Designing a Minibinder Against a Devosia Surface Antigen Domain-Containing Protein

The target was a surface antigen domain-containing protein from Devosia sp., or possibly one domain of it.

Target sequence: MATATPSATAAPLQAPVPGAATQAARQSTDASQFINPLAFAKLSENERSEAASAQFYALQFGRPGAPRRWSGDNGATGKITVGPFVRVNSRDCREFVHEVTVAEEELSQSGTSCREIDGTWVVVAS

Starting minibinder, 78 residues: QRLKLTDESLGIGILEPDEKMFKALVKFLKKQKKLLKKLKVKYEPYKEGDFYYVDISPMDSPKLSRKIDDFLAAQMAQ

Backbone model:
């Protein structure tokens, strides 16, 4: 009895994943992976949501050299830059820097994020 | 003439296989002519390497940014 699954097709760089999977990936973006922990702890729920949305769009559609900004309901602001898409082990990956200004402090987080098969972006190095 | 990108710019990159999304984004921005003129915002679509780009400058309007994000989300949902 064979339970082997056929090999998945190795695809080149792909356009953003369409449909329900992309919507779920956007909704599941975990801002805490992309933001300096001291800054994240000071953000309101609205600010965390704004930051998560901005981070997703920066990773999905951002262009190197053009930052993505967000502002929240309690005075925090953010600026996100991303590097070019680089293919690593069949995943699209890019570097990011997320600067947060909160409570008179500017705190940054940088790292590398890769897009999973289901369209979610996860940090693989920081 | 290529737009000068600054910290107040927004750049959108779309991988080449999704030319349909690129064309849809350009068409959407053309429909926003009055808003873009009021905000003094310019955009420049072009292709470079494996990407279609739409650079938008300046992007200091949360309203415009949200309209673009909502449009992109709707395209991804198809």
């Amino acid at each position: 009895m064979a339970t082997a699954t056929p090999s998945a097709t190795a695809a080149p760089l792909q356009a953003p994943v369409p449909g329900a999977a992309t919507q779920a990936a956007r909704q599941s973006t975990d801002a805490s992976q992309f933001i300096n922990p001291l800054a994240f702890a000071k953000l309101s729920e609205n600010e965390r949501s704004e930051a998560a949305s901005a981070q997703f769009y920066a990773l999905q559609f951002g262009r190197p050299g053009a930052p993505r900004r967000w502002s929240g309901d309690n005075g925090a602001t953010g600026k996100i830059t991303v590097g070019p898409f680089v293919r690593v082990n069949s995943r699209d990956c890019r570097e990011f820097v997320h600067e947060v200004t909160v409570a008179e402090e500017e705190l940054s987080q940088s790292g590398t994020s890769c897009r999973e098969i289901d369209g979610t972006w996860v940090v693989v190095a920081s | 003439q290529r737009l000068k990108l600054t910290d107040e710019s927004l750049g959108i990159g779309i991988l080449e296989p999704d030319e349909k999304m690129f064309k849809a984004l350009v068409k959407f921005l053309k429909k926003q002519k009055k808003l873009l003129k009021k905000l003094k915002v310019k955009y420049e679509p072009y292709k470079e390497g494996d990407f279609y780009y739409v650079d938008i400058s300046p992007m200091d309007s949360p309203k415009l940014s949200r309209k673009i994000d909502d449009f992109l989300a709707a395209q991804m949902a198809q």

The site on the target comprised helical residues, including Ala21, Phe56, Tyr57, Gln60 and Phe61, a loop bearing Arg63 and Pro64, the strand residues Arg68, Arg69 and Lys79, and another loop bearing Phe85. It thus combined aromatic surfaces with positive charges. All structures described here were computed, and each outcome reflects a prediction of interface quality rather than a measured affinity. Each round tested mutations in the working design, the best binder up to that point.

1. The D69N mutation was strongly disfavored by the calculation. In the starting design, Asp69 on the binder's second helix formed a salt bridge with target Arg68, lay against target Tyr57 and made a backbone hydrogen bond to it. The variant could not be placed reliably on the target. Because asparagine is similar in size but neutral, the loss of charge was the likely cause.

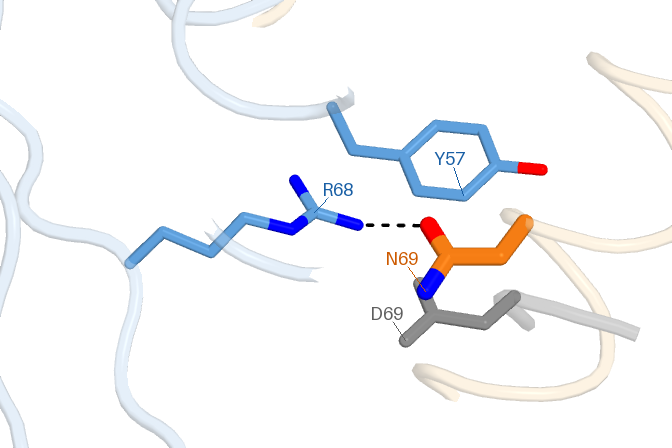
D69N is shown with the old side chain in gray, the new one in orange, and target Tyr57 and Arg68 in blue. Dashes in these pictures mark polar contacts in a single prediction; the description keeps to bonds found in a majority of the models.

2. With D69V, predicted binding was greatly reduced. Valine cannot pair with target Arg68 as aspartate did, and its branched side chain is less suited to a helix. No dependable binding mode emerged.

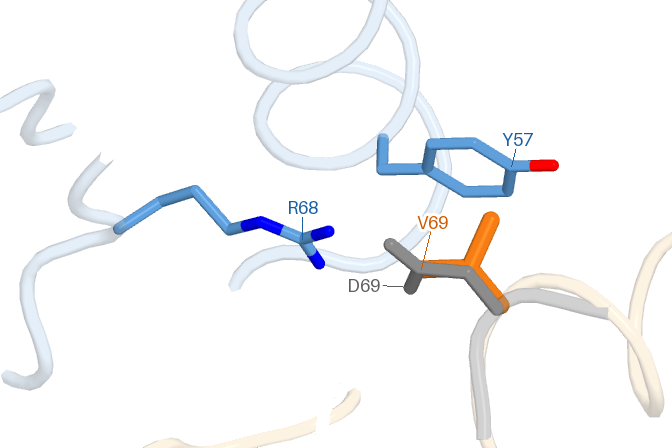
D69V is laid onto the earlier design's pose, beside target Tyr57 and Arg68.

3. L10Y left predicted binding essentially unchanged. Leu10, on the binder's first strand, had only grazed target Arg68, whereas tyrosine rested against it and formed a hydrogen bond. The binder also shifted, and the added contacts brought no net benefit, so leucine was kept.

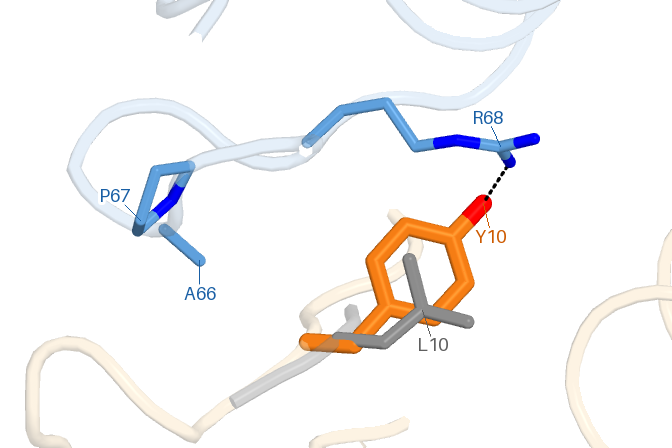
L10Y is shown with target Ala66, Pro67 and Arg68.

4. The D69S variant was far inferior by the score and yielded no trustworthy complex. Serine can form hydrogen bonds, but it is short and uncharged, suggesting that polarity alone could not replace the salt bridge to target Arg68.

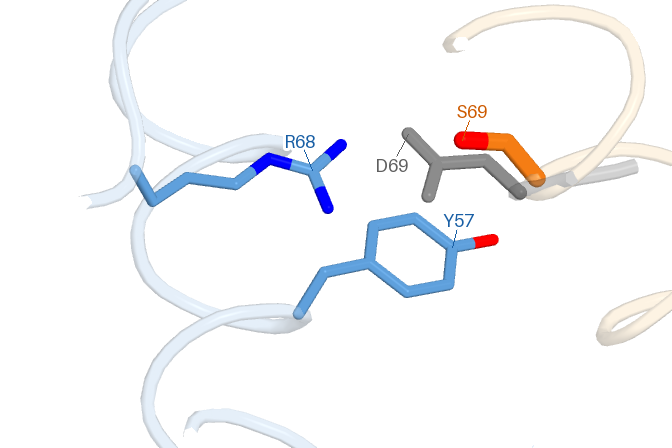
D69S is superimposed on the earlier pose, near target Tyr57 and Arg68.

5. D55A was predicted to impair binding severely. Asp55, on the binder's third strand, had lain against target Arg63 and formed a salt bridge with it. Alanine removed the carboxylate and left the binder's position uncertain, pointing to a second important charge pair.

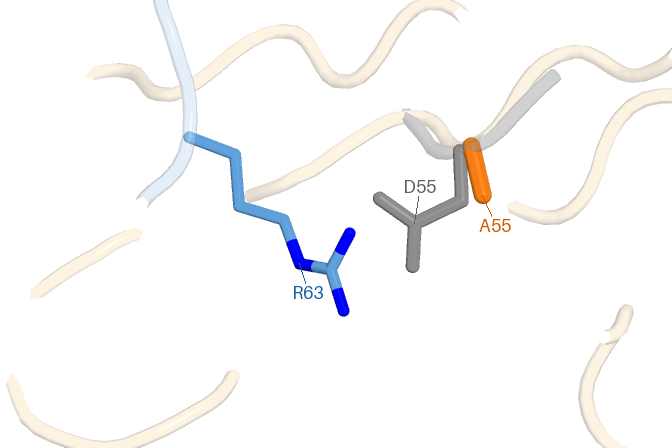
D55A is shown with target Arg63.

6. M76D underperformed markedly in silico. Met76, near the end of the binder's second helix, had contacted target Thr22, Phe56, Gln60 and Phe61, with a main-chain hydrogen bond to target Gly19. The variant had no reliable placement, plausibly because a short, charged side chain is costly to bury against aromatic rings.

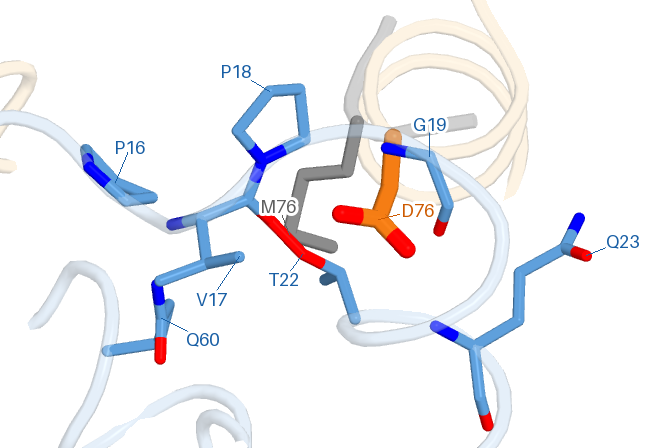
M76D is overlaid on the earlier pose, with target residues including Gly19, Thr22, Gln23 and Gln60.

7. Together, L5H, G13D and D69F were heavily disfavored by the calculation. In the binder, loop residue Leu5 had brushed target Arg63, and Gly13 on the first strand had shared a backbone hydrogen bond with target Phe61. No convincing complex remained. Losing the salt bridge from binder Asp69 may have been sufficient, but the three effects could not be separated.

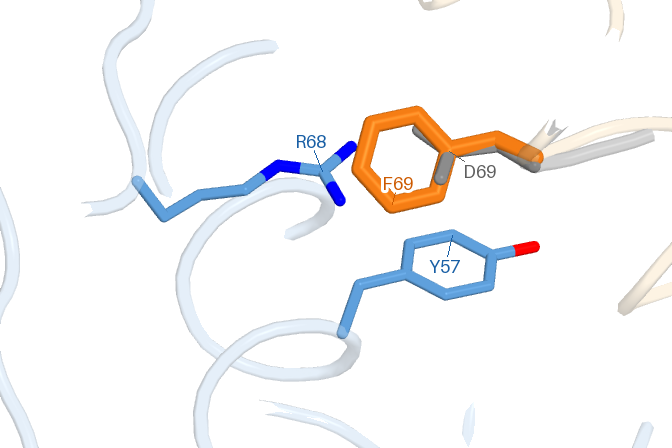
D69F is placed on the earlier pose, next to target Tyr57 and Arg68.

8. D7I was about neutral by the score and was not retained. Asp7, in a binder loop, had formed a salt bridge with target Lys79 and a backbone hydrogen bond to target Arg69. Isoleucine made no persistent contact, and the binder moved. This charge pair therefore appeared dispensable.

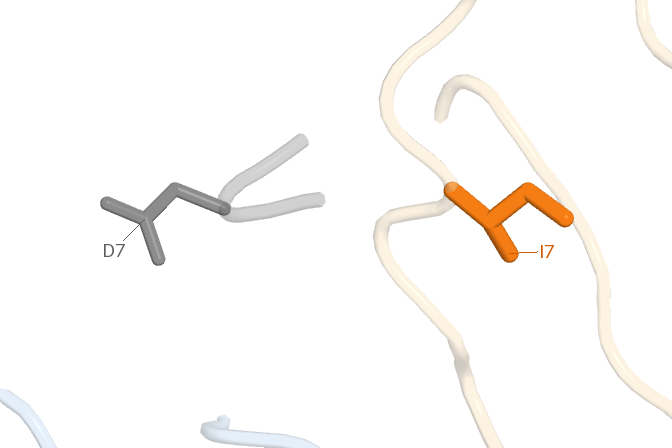
D7I is shown with the old binder laid onto the new pose and no target residue close enough to draw.

9. The combination of L10R, D69N and A77M reduced predicted binding. Binder Leu10 had only skimmed target Arg68, as had Ala77, on the binder's second helix, target Gly19 and Gln23. The variant again lacked the acid at position 69 and could not be positioned with confidence. The penalty was smaller than for D69N alone, a difference the contacts did not explain.

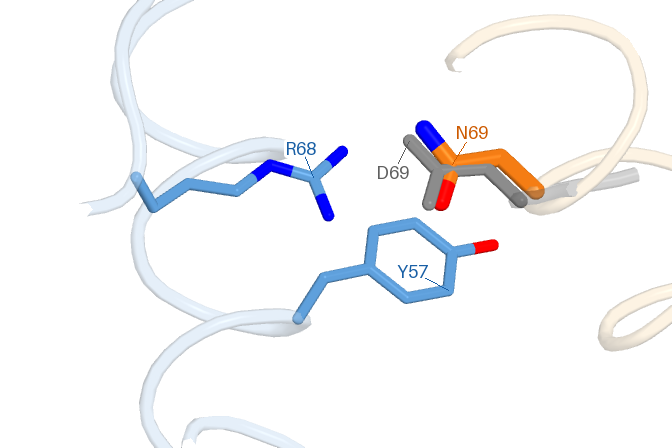
D69N is mapped onto the earlier pose, alongside target Tyr57 and Arg68.

10. S65Q was far superior by the score and replaced the starting sequence as the working design. Ser65, on the binder's second helix, had scarcely reached target Arg68. Glutamine packed against that residue and hydrogen-bonded to the backbone of target Arg69, while binder Asp7 gained a salt bridge with the same Arg69. The longer side chain probably spanned a gap that serine could not.

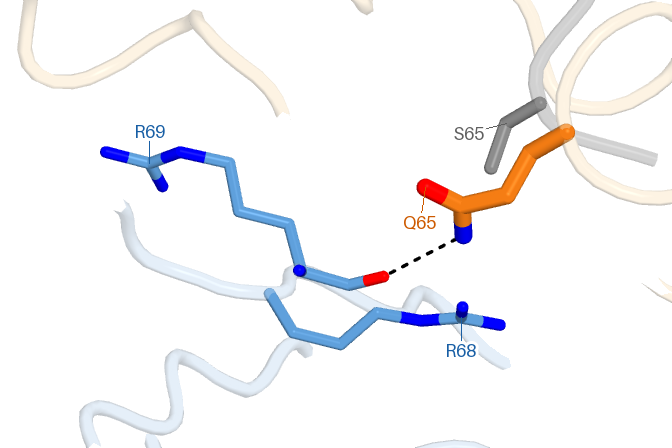
S65Q is shown with target Arg68 and Arg69.

11. Q65R sharply reduced predicted binding relative to the new working design. Glutamine's contacts with target Arg68 and Arg69 gave way to an uncertain arrangement. Length alone seemed insufficient, and a bulkier, positive side chain was probably repelled by these arginines.

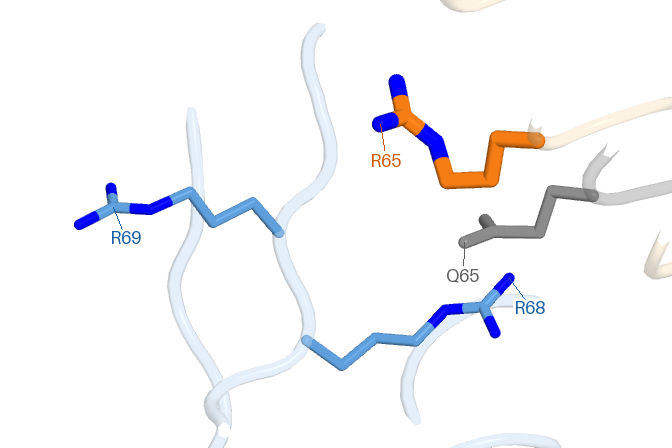
Q65R is shown with target Arg68 and Arg69.

12. A variant carrying Y46W, Y53D and A73W underperformed in silico. On the binder's second strand, Trp46 lost the hydrogen bond that tyrosine had made to target Arg63, although Asp53 on the third kept contact with that arginine and added a salt bridge. On the second helix, Ala73 had touched target Ala21, whereas Trp73 reached target Thr22, Arg26, Phe56 and Tyr57. Binder Arg2 also approached the like-charged target Arg63, and binder Leu15 replaced Phe51 against target Phe85. The losses and repulsion may have outweighed the gains, but no single mutation could be blamed.

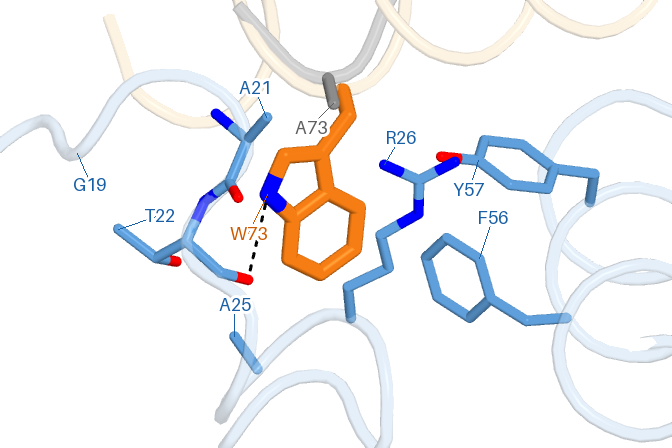
A73W is shown among target residues including Ala21, Thr22, Arg26, Phe56 and Tyr57.

13. L5M was predicted to improve binding and was carried forward. At this binder loop position, both leucine and methionine made only glancing contact with target Arg63 and Ala66. The pose shifted, perhaps aided by methionine's flexibility, but the contacts did not explain the gain.

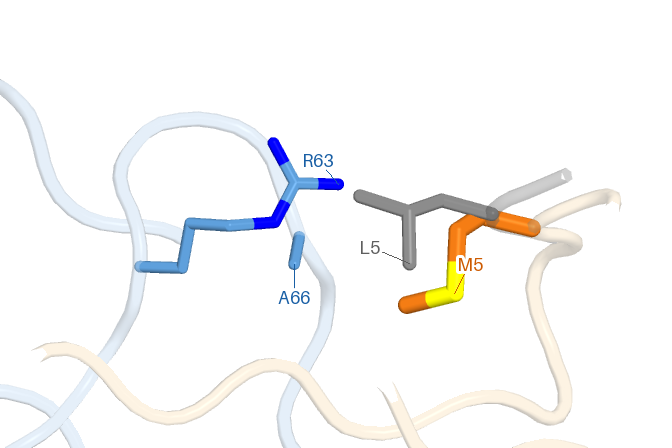
L5M is shown with target Arg63 and Ala66.

14. With F22Y, predicted binding was effectively unchanged. Neither residue, on the binder's first helix, engaged the target consistently, so the added hydroxyl presumably had no partner there. Phenylalanine was kept.

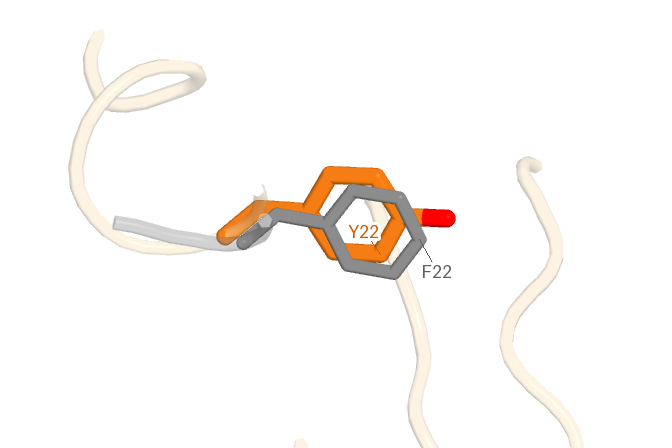
F22Y is shown with no target residue near enough to draw.

15. F51Y, K67A and Q75E jointly outperformed the working design in silico, and all were adopted. Phe51, on the binder's third strand, had rested on target Phe85. Tyrosine preserved that contact, hydrogen-bonded to the same residue's backbone and also reached target Pro64. On the binder's second helix, positions 67 and 75 had no lasting target contact before or after, although Ala73 gained packing against target Ala21 and Tyr57. The tyrosine offered the most direct explanation, but it was not tested alone.

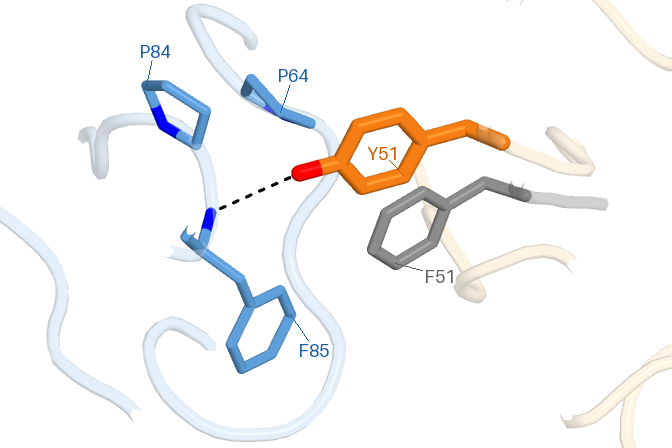
F51Y is shown with target Pro64, Pro84 and Phe85.

16. The set of I12K, D55Y and M76Q was far inferior by the score and gave no credible binding mode. Ile12, on the binder's first strand, had lightly touched target Phe61 and Arg63, so lysine there risked repulsion. D55Y removed the salt bridge to target Arg63, and M76Q put a polar amide where methionine had met target Phe56, Gln60 and Phe61. Any of these could have contributed.

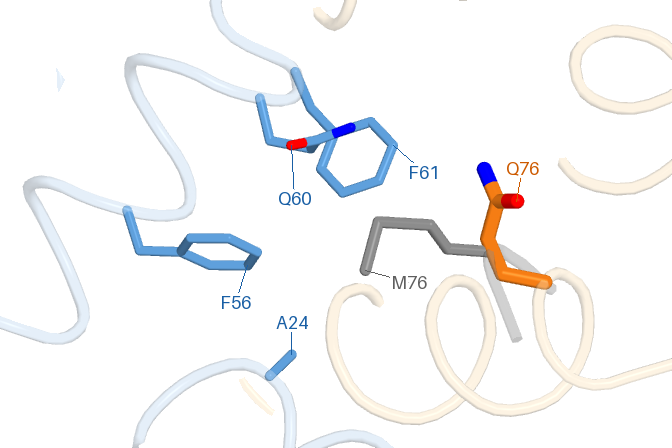
M76Q is laid onto the earlier pose, with target Ala24, Phe56, Gln60 and Phe61.

The best design overall came from round 15. It carried L5M, F51Y, S65Q, K67A and Q75E, and its predicted binding was greatly improved over the start, with a confidently modelled interface.

Final sequence: QRLKMTDESLGIGILEPDEKMFKALVKFLKKQKKLLKKLKVKYEPYKEGDYYYVDISPMDSPKLQRAIDDFLAAEMAQ

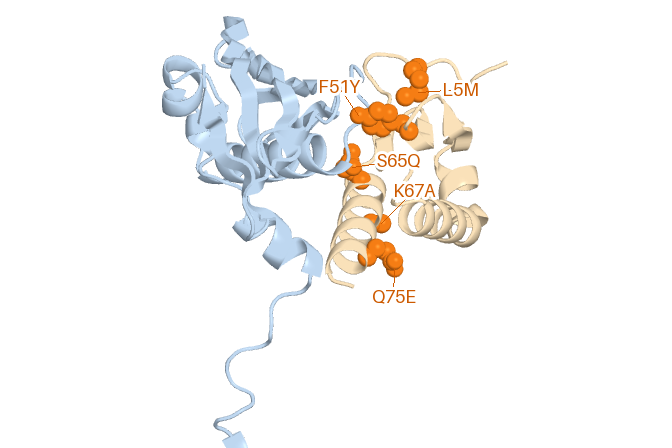
The final complex is shown with the target in pale blue, the binder in pale orange, and side chains differing from the start as orange spheres.

Overall, the predictions favored a binder that met target Arg63 and Arg68 with acidic side chains, here Asp55 and Asp69. Binder Tyr46 and Tyr53 also flanked target Arg63, while binder Gly11 and Gly13 paired with the target backbone at Arg63 and Phe61. Hydrophobic side chains, binder Met21, Leu72 and Met76, covered target Phe61, and the small binder Ala73 fitted against target Ala21 and Tyr57.

The calculation also preferred a long, neutral, polar glutamine at binder position 65, although only its packing on target Arg68 persisted in the final model. Methionine was favored at position 5, for unclear reasons, and tyrosine at position 51, beside target Pro64 and Phe85, as part of a combination. The changes to avoid, according to the predictions, were removing the acid at binder position 55 or 69, placing aspartate at position 76 against the aromatic patch, and introducing arginine at position 65 beside the target's own arginines.